The target is protein C10 from an unclassified Amoebophrya, or possibly one domain of it.

Target sequence: MPPQLTPEQAKTALDEIWNRFQQPGNKKKLTDLVDECNNAENPMMAKMQKFPAAVTEIVGDLMAALGFQETELMMGVFQIQMHAAKDPDMQHKVGFLMQAFTGNMPSEKSCDAGCCEAEVCD

Starting minibinder sequence: SAEEIEYRILKTMAELSQFRNFRANARSQLARAGPSSRRARRLRQDIAELNRMIARGEAELARLEAMA

Folding the sequences together gives this model.
Amino acid sequence: MPPQLTPEQAKTALDEIWNRFQQPGNKKKLTDLVDECNNAENPMMAKMQKFPAAVTEIVGDLMAALGFQETELMMGVFQIQMHAAKDPDMQHKVGFLMQAFTGNMPSEKSCDAGCCEAEVCD
Amino acid sequence: SAEEIEYRILKTMAELSQFRNFRANARSQLARAGPSSRRARRLRQDIAELNRMIARGEAELARLEAMA
Repeated sequence: MPPQLTPEQAKTALDEIWNRFQQPGNKKKLTDLVDECNNAENPMMAKMQKFPAAVTEIVGDLMAALGFQETELMMGVFQIQMHAAKDPDMQHKVGFLMQAFTGNMPSEKSCDAGCCEAEVCD
Repeated sequence: SAEEIEYRILKTMAELSQFRNFRANARSQLARAGPSSRRARRLRQDIAELNRMIARGEAELARLEAMA
């Protein structure tokens, strides 16, 4: 059975995941994978199959330290999403996590211009 | 076993959340796409496929909950 995260564990995990995704090598890995998937016969299905594995490579050790097995990453991300629904401070980072997990990465220009999300780019 | 059914319920819930996230992203992109563009047509096809996948997952979840 997967562990159940406390709100504090979920927020700390999200912050650590966010920091991992800000590393240029990890961003490049994900944007290269977007390009690969978009050239596939069914880009959405390719993203569904490949992006969870790519996210596991980037943050699997963080999730394992919380007690999630490698095949349970999606369950861990789901718990973080549930906690974020109750905590506005987490919404920006979980929005990014969900886009990374689904292969819908925002451009660097959007982030540099002040926001990956229109309503929180203040 | 009851433990296996509960694990499958949790797994199905996480999969449905992923499908719904894909659908939300596709709907957002569709709202920004030109209405008669090739991108809009692909997004509508994707949303239709996601709707079918979500319906299947919801049916599976209901079946598992009846077994629990």

All structures and binding effects described here are computational predictions, not measurements.

## Variant 1: position 22

Phe22→Leu, in the binder's first helix, is predicted to destabilize binding relative to the starting design, which serves as the reference. The phenylalanine lies against target Met44, Lys47, Met48 and Thr102, whereas leucine reaches only Met48 and Thr102. Binder Asn25 also loses its hydrogen bond to target Thr102. The shorter, branched side chain probably leaves this largely nonpolar site underfilled.

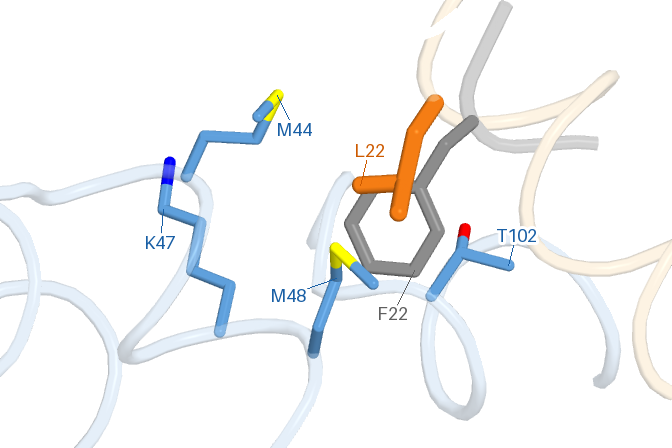
Phe22→Leu beside target Met44, Lys47, Met48 and Thr102, with the old side chain in gray, the new one in orange and target residues in blue. In every panel, a dashed line is a polar contact in that particular model; the description keeps to bonds found in a majority of the models.

## Variant 2: position 15

Glu15→Met, also in the first helix, gives essentially no predicted change from the reference. The glutamate only grazes target Met74, and methionine makes no lasting contact, so the added hydrophobic surface apparently goes unused.

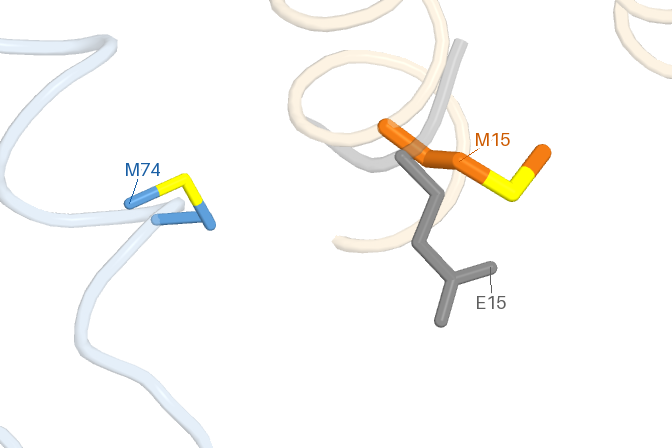
Glu15→Met near target Met74.

## Variant 3: position 7

Tyr7→Arg makes the modelled binder less sticky toward the target. Early in the first helix, the tyrosine rests against target Met1, Pro2, Glu72 and Met75 and hydrogen-bonds to Glu72. Arginine merely brushes Met1 and Met75. Although its charge could complement Glu72, no such pairing appears to make up for the lost ring.

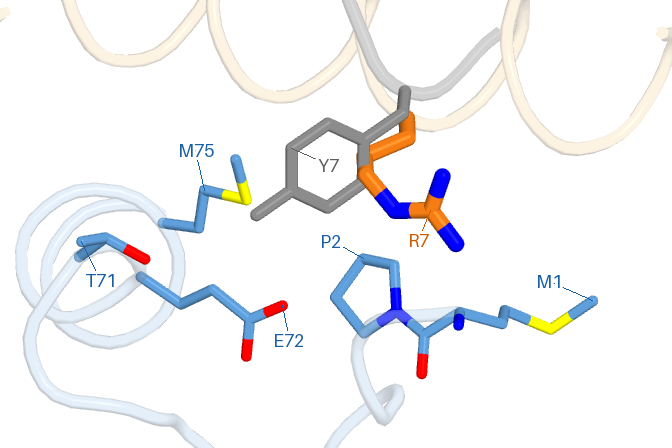
Tyr7→Arg among target Met1, Pro2, Glu72 and Met75.

## Variant 4: positions 7 and 29

Tyr7→Arg/Gln29→Met produces a large predicted loss in affinity. Arginine again forfeits the tyrosine's interactions, while binder residue 29 trades a hydrogen bond to target Asn104 for contact with target Met44. Binder Asn25, Ala26 and Asp46 gain interactions with Met44, but binder Phe22 loses its own. The result is poorer than with Tyr7→Arg alone, suggesting that Gln29→Met adds a cost in this background.

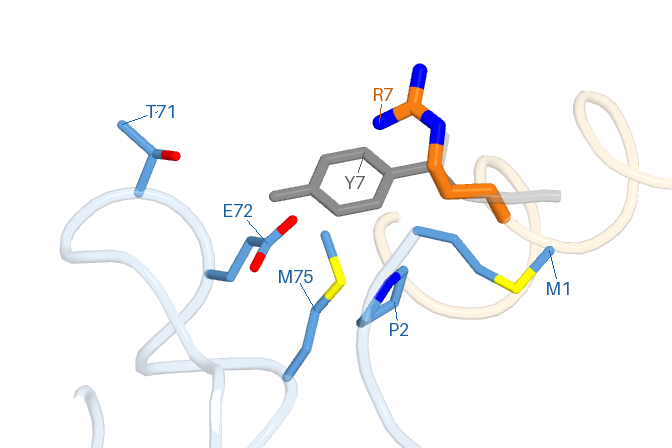
Tyr7→Arg in the double variant, with target Met1, Pro2, Glu72 and Met75.

## Variant 5: position 13

Met13→Phe behaves in the model as a compromised binder. Both side chains meet target Phe78 from the first helix, so the ring finds no new partner. Binder Met53 loses contact with target Met45, but the contacts offer no clear explanation for the decline.

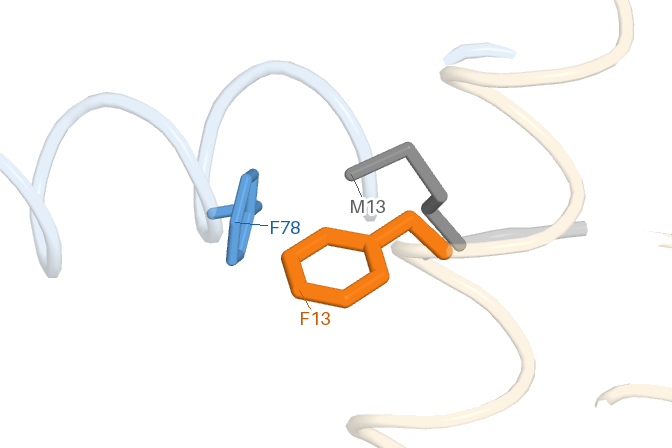
Met13→Phe beside target Phe78.

## Variant 6: position 21

With Asn21→Gln, the predicted affinity rises. The asparagine, midway along the first helix, hydrogen-bonds to target Gln81 and touches target Met98. Glutamine gives up that bond but lies against both Met98 and Thr102. Its extra methylene may improve the fit, and glutamine generally suits helices better than asparagine. The gain comes even though binder Met53 again parts from target Met45. This variant becomes the reference.

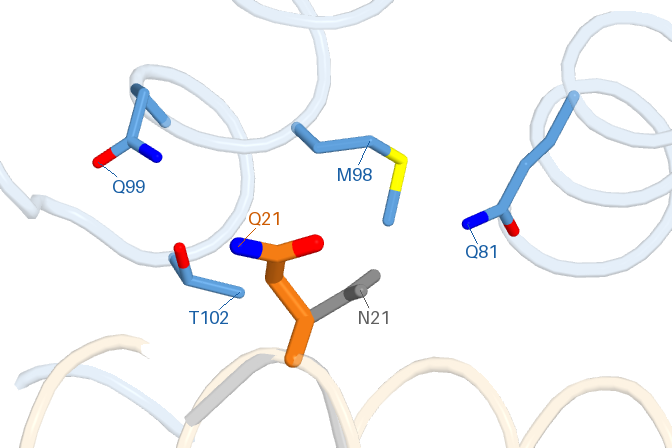
Asn21→Gln with target Gln81, Met98 and Thr102.

## Variant 7: position 7

Tyr7→Gln is predicted to be strongly destabilizing for binding. Glutamine makes only glancing contact with target Met1 and Pro2 and none with Glu72 or Met75. Binder Lys11 also loses target Met75, and binder Ala14 loses target Phe78. The tyrosine ring therefore seems to help seat this stretch of helix, which a flexible amide does poorly.

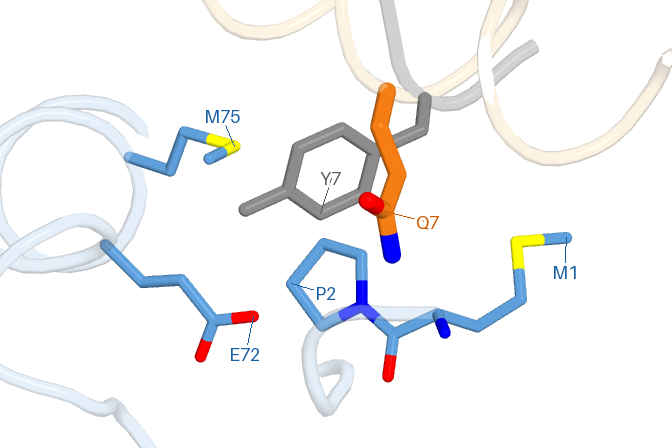
Tyr7→Gln with target Met1, Pro2, Glu72 and Met75.

## Variant 8: positions 22 and 38

Phe22→Met/Arg38→Glu is computed to be level with the reference. Unlike leucine, methionine preserves the contacts with target Met44, Lys47, Met48 and Thr102, suggesting that reach matters more here than aromaticity. In the second helix, residue 38 loses only a faint contact with target Glu119. Neither edit is tested alone, so offsetting effects remain possible.

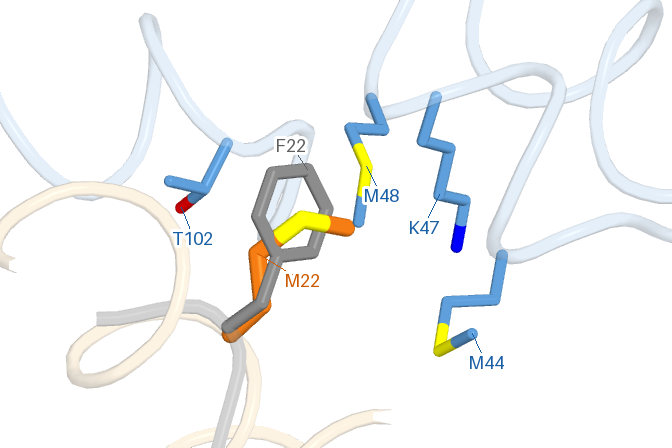
Phe22→Met among target Met44, Lys47, Met48 and Thr102.

## Variant 9: position 7

Tyr7→His lowers the binder's predicted stickiness. Histidine retains contact with target Pro2 and Met75 but loses Met1 and Glu72, including the hydrogen bond. A smaller ring appears to reproduce only part of what tyrosine supplies.

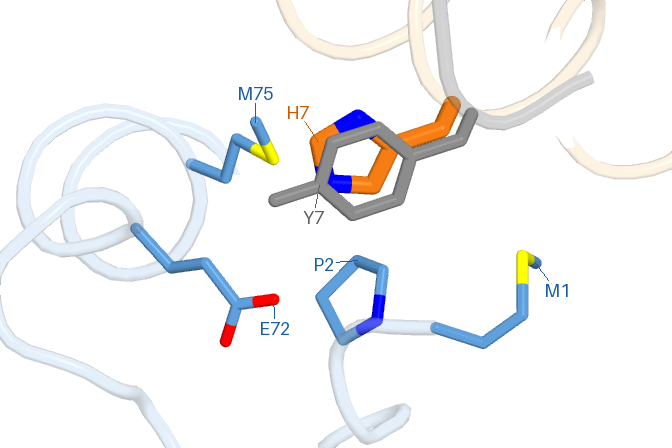
Tyr7→His with target Met1, Pro2, Glu72 and Met75.

## Variant 10: position 38

Arg38→Lys probably makes no real difference to the computed affinity. The arginine has only a marginal contact with target Glu119, and lysine keeps the charge without settling on the target. Little appears to be at stake in this exchange.

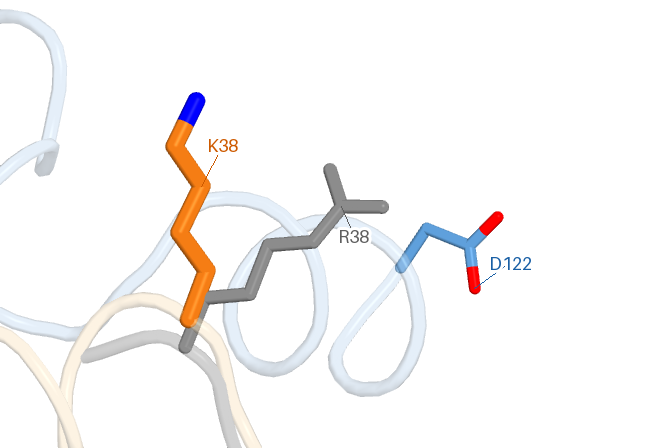
Arg38→Lys near target Asp122.

## Variant 11: position 10

Leu10→Phe yields a binder predicted to be weaker than the reference. From the first helix, leucine touches target Pro2, while phenylalanine additionally reaches Met75, Phe78 and Gln79. The wider contact does not explain the loss, although the bulky ring may be awkward to accommodate.

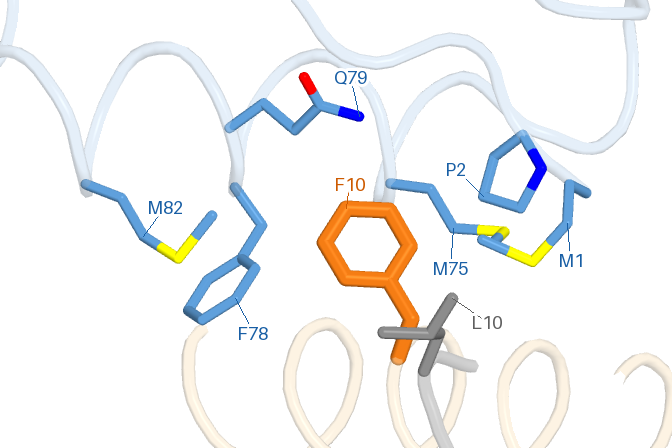
Leu10→Phe with target Pro2, Met75, Phe78 and Gln79.

## Variant 12: position 39

With Arg39→Phe, in the second helix, the modelled affinity stays about where it was. The arginine lies against target Glu117, whereas phenylalanine finds no regular partner. Despite the complementary charges, the original contact seems to contribute little.

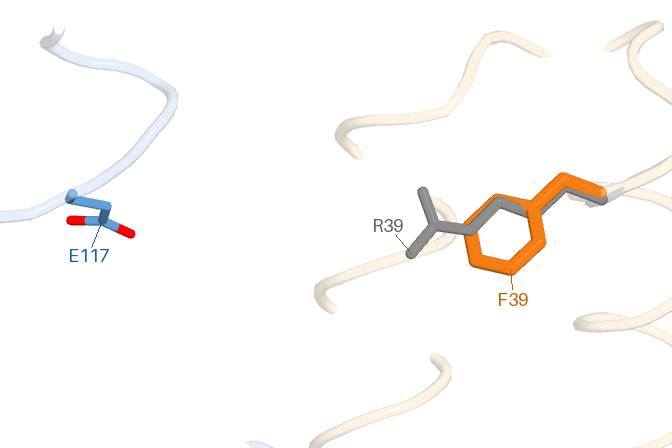
Arg39→Phe near target Glu117.

## Variant 13: positions 3 and 38

Glu3→Arg/Arg38→Asn is predicted to be neutral for binding. Near the binder's N-terminus, arginine turns a slight contact with target Met1 into a fuller one, while asparagine at position 38 loses the faint contact with target Glu119. Both changes involve the ends of the target chain, where flexibility may limit their effect.

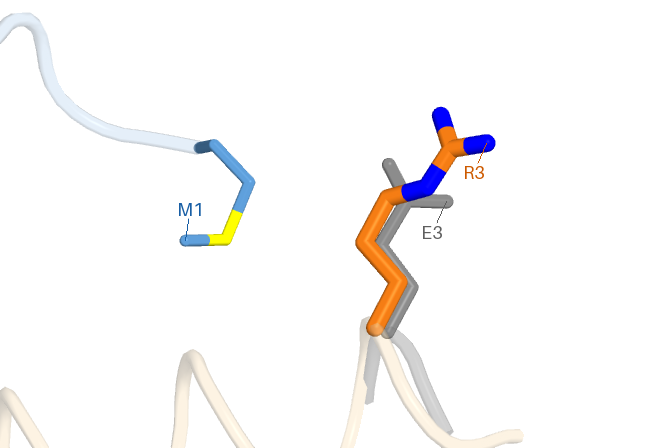
Glu3→Arg beside target Met1.

## Variant 14: positions 18 and 49

Gln18→His/Glu49→Gln is a predicted improvement on the reference. In the first helix, histidine keeps the glutamine's contacts with target Met74 and Phe101, adds Met48 and Pro52, and hydrogen-bonds to the Phe101 backbone. Its ring plausibly suits a nonpolar site with an available backbone partner. In the second helix, residue 49 loses its negative charge and remains against target Met44. The new contacts center on binder His18, but the pairing prevents crediting either edit alone. Both are carried forward in the new reference.

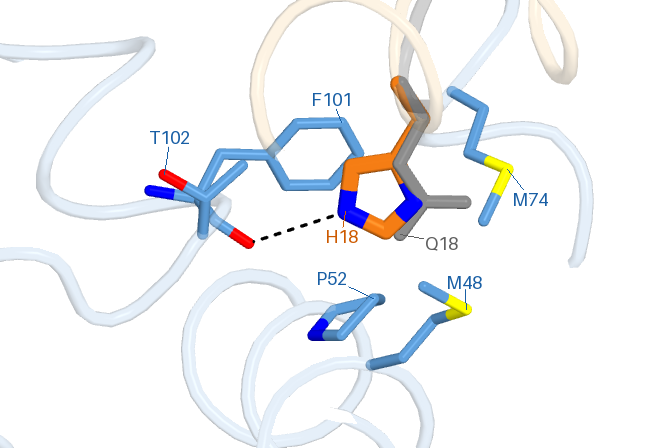
Gln18→His with target Met48, Pro52, Met74 and Phe101.

## Variant 15: position 38

Arg38→Lys, in this new background, leaves the modelled binder no more or less sticky. Here the arginine contacts the target's C-terminal Asp122 and hydrogen-bonds to its backbone. Lysine keeps neither interaction, suggesting again that contacts with this tail are dispensable.

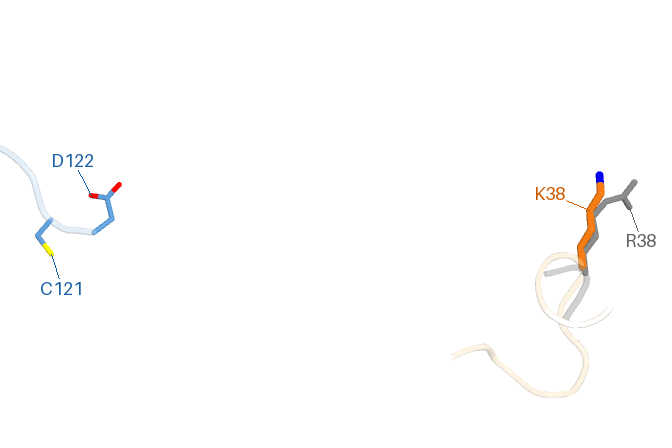
Arg38→Lys near target Cys121 and Asp122.

## Variant 16: positions 29 and 50

Gln29→Leu/Leu50→Val brings a predicted loss in affinity. Leucine at position 29 cannot form the glutamine's hydrogen bond to target Asn104 and only skims that residue. In the second helix, valine keeps contact with target Met44 and adds Met48, while binder Gln49 and Met53 gain target Met45. The lost hydrogen bond or valine's lower helix propensity could be responsible, and this variant does not separate them.

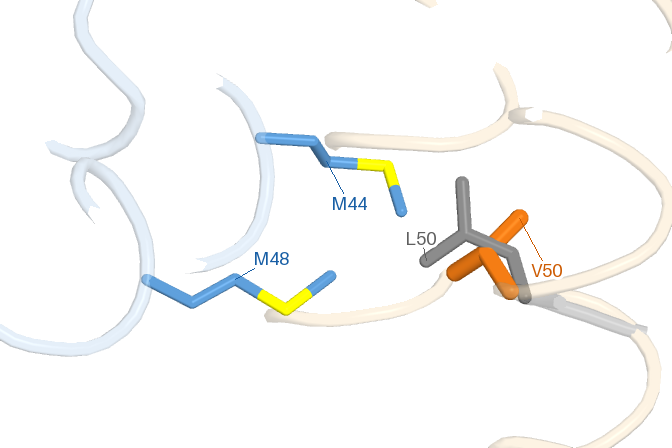
Leu50→Val beside target Met44 and Met48.

## Variant 17: position 25

Asn25→Met behaves in the model as a severely compromised binder. From the first helix, the asparagine hydrogen-bonds to target Thr102 and Asn104. Methionine touches both but forms neither bond. Binder His18 also loses target Met48, Pro52 and its bond to the Phe101 backbone. Gains elsewhere, including a hydrogen bond from binder Gln21 to target Gln81, do not compensate. The small amide probably helps position the surrounding helix.

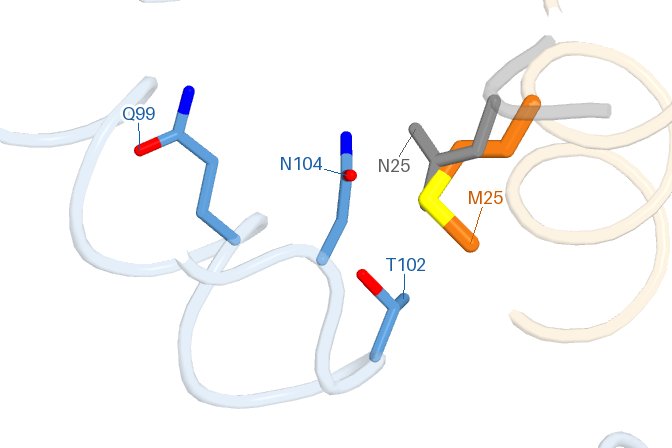
Asn25→Met with target Gln99, Thr102 and Asn104.

## Final design and target preferences

The best design is variant 14, which carries Gln18→His/Asn21→Gln/Glu49→Gln. It is predicted to bind far better than the starting design, with a confidently modelled interface.

Final sequence: SAEEIEYRILKTMAELSHFRQFRANARSQLARAGPSSRRARRLRQDIAQLNRMIARGEAELARLEAMA

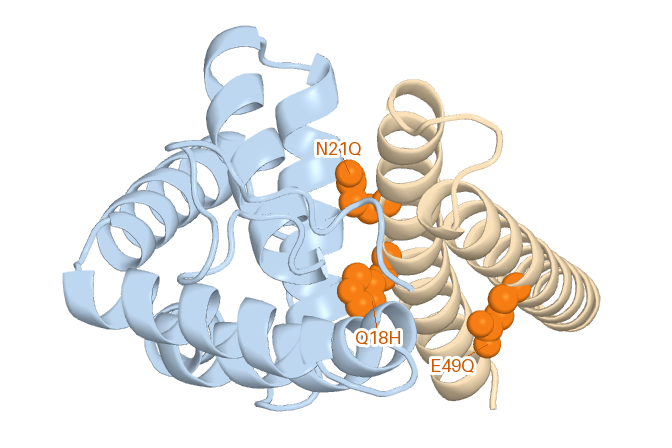
The final complex, with the target in pale blue, the binder in pale orange and side chains that differ from the start as orange spheres.

The predictions favor a binder whose first helix covers the target's methionine-rich surface with well-fitted side chains and specific hydrogen bonds. Binder position 7 favors tyrosine, which combines a ring against target Met1, Pro2 and Met75 with a bond to Glu72. Position 22 favors a hydrophobic residue that spans target Met44, Lys47, Met48 and Thr102: phenylalanine, or apparently methionine. Position 21 favors glutamine against target Met98 and Thr102. Histidine at position 18, against target Met74 and Phe101, is favored together with glutamine at position 49, which joins other second-helix residues at target Met44. Asparagine at position 25, and probably glutamine at 29, suit the polar edge around target Thr102 and Asn104.

Binder positions 3, 15, 38 and 39 appear tolerant but offer no predicted gain with the residues tried. The predictions argue against replacing Tyr7 with arginine, glutamine or histidine, shortening Phe22 to leucine, placing phenylalanine at position 10 or 13, or exchanging the amide at 25, and probably at 29, for a hydrophobic side chain.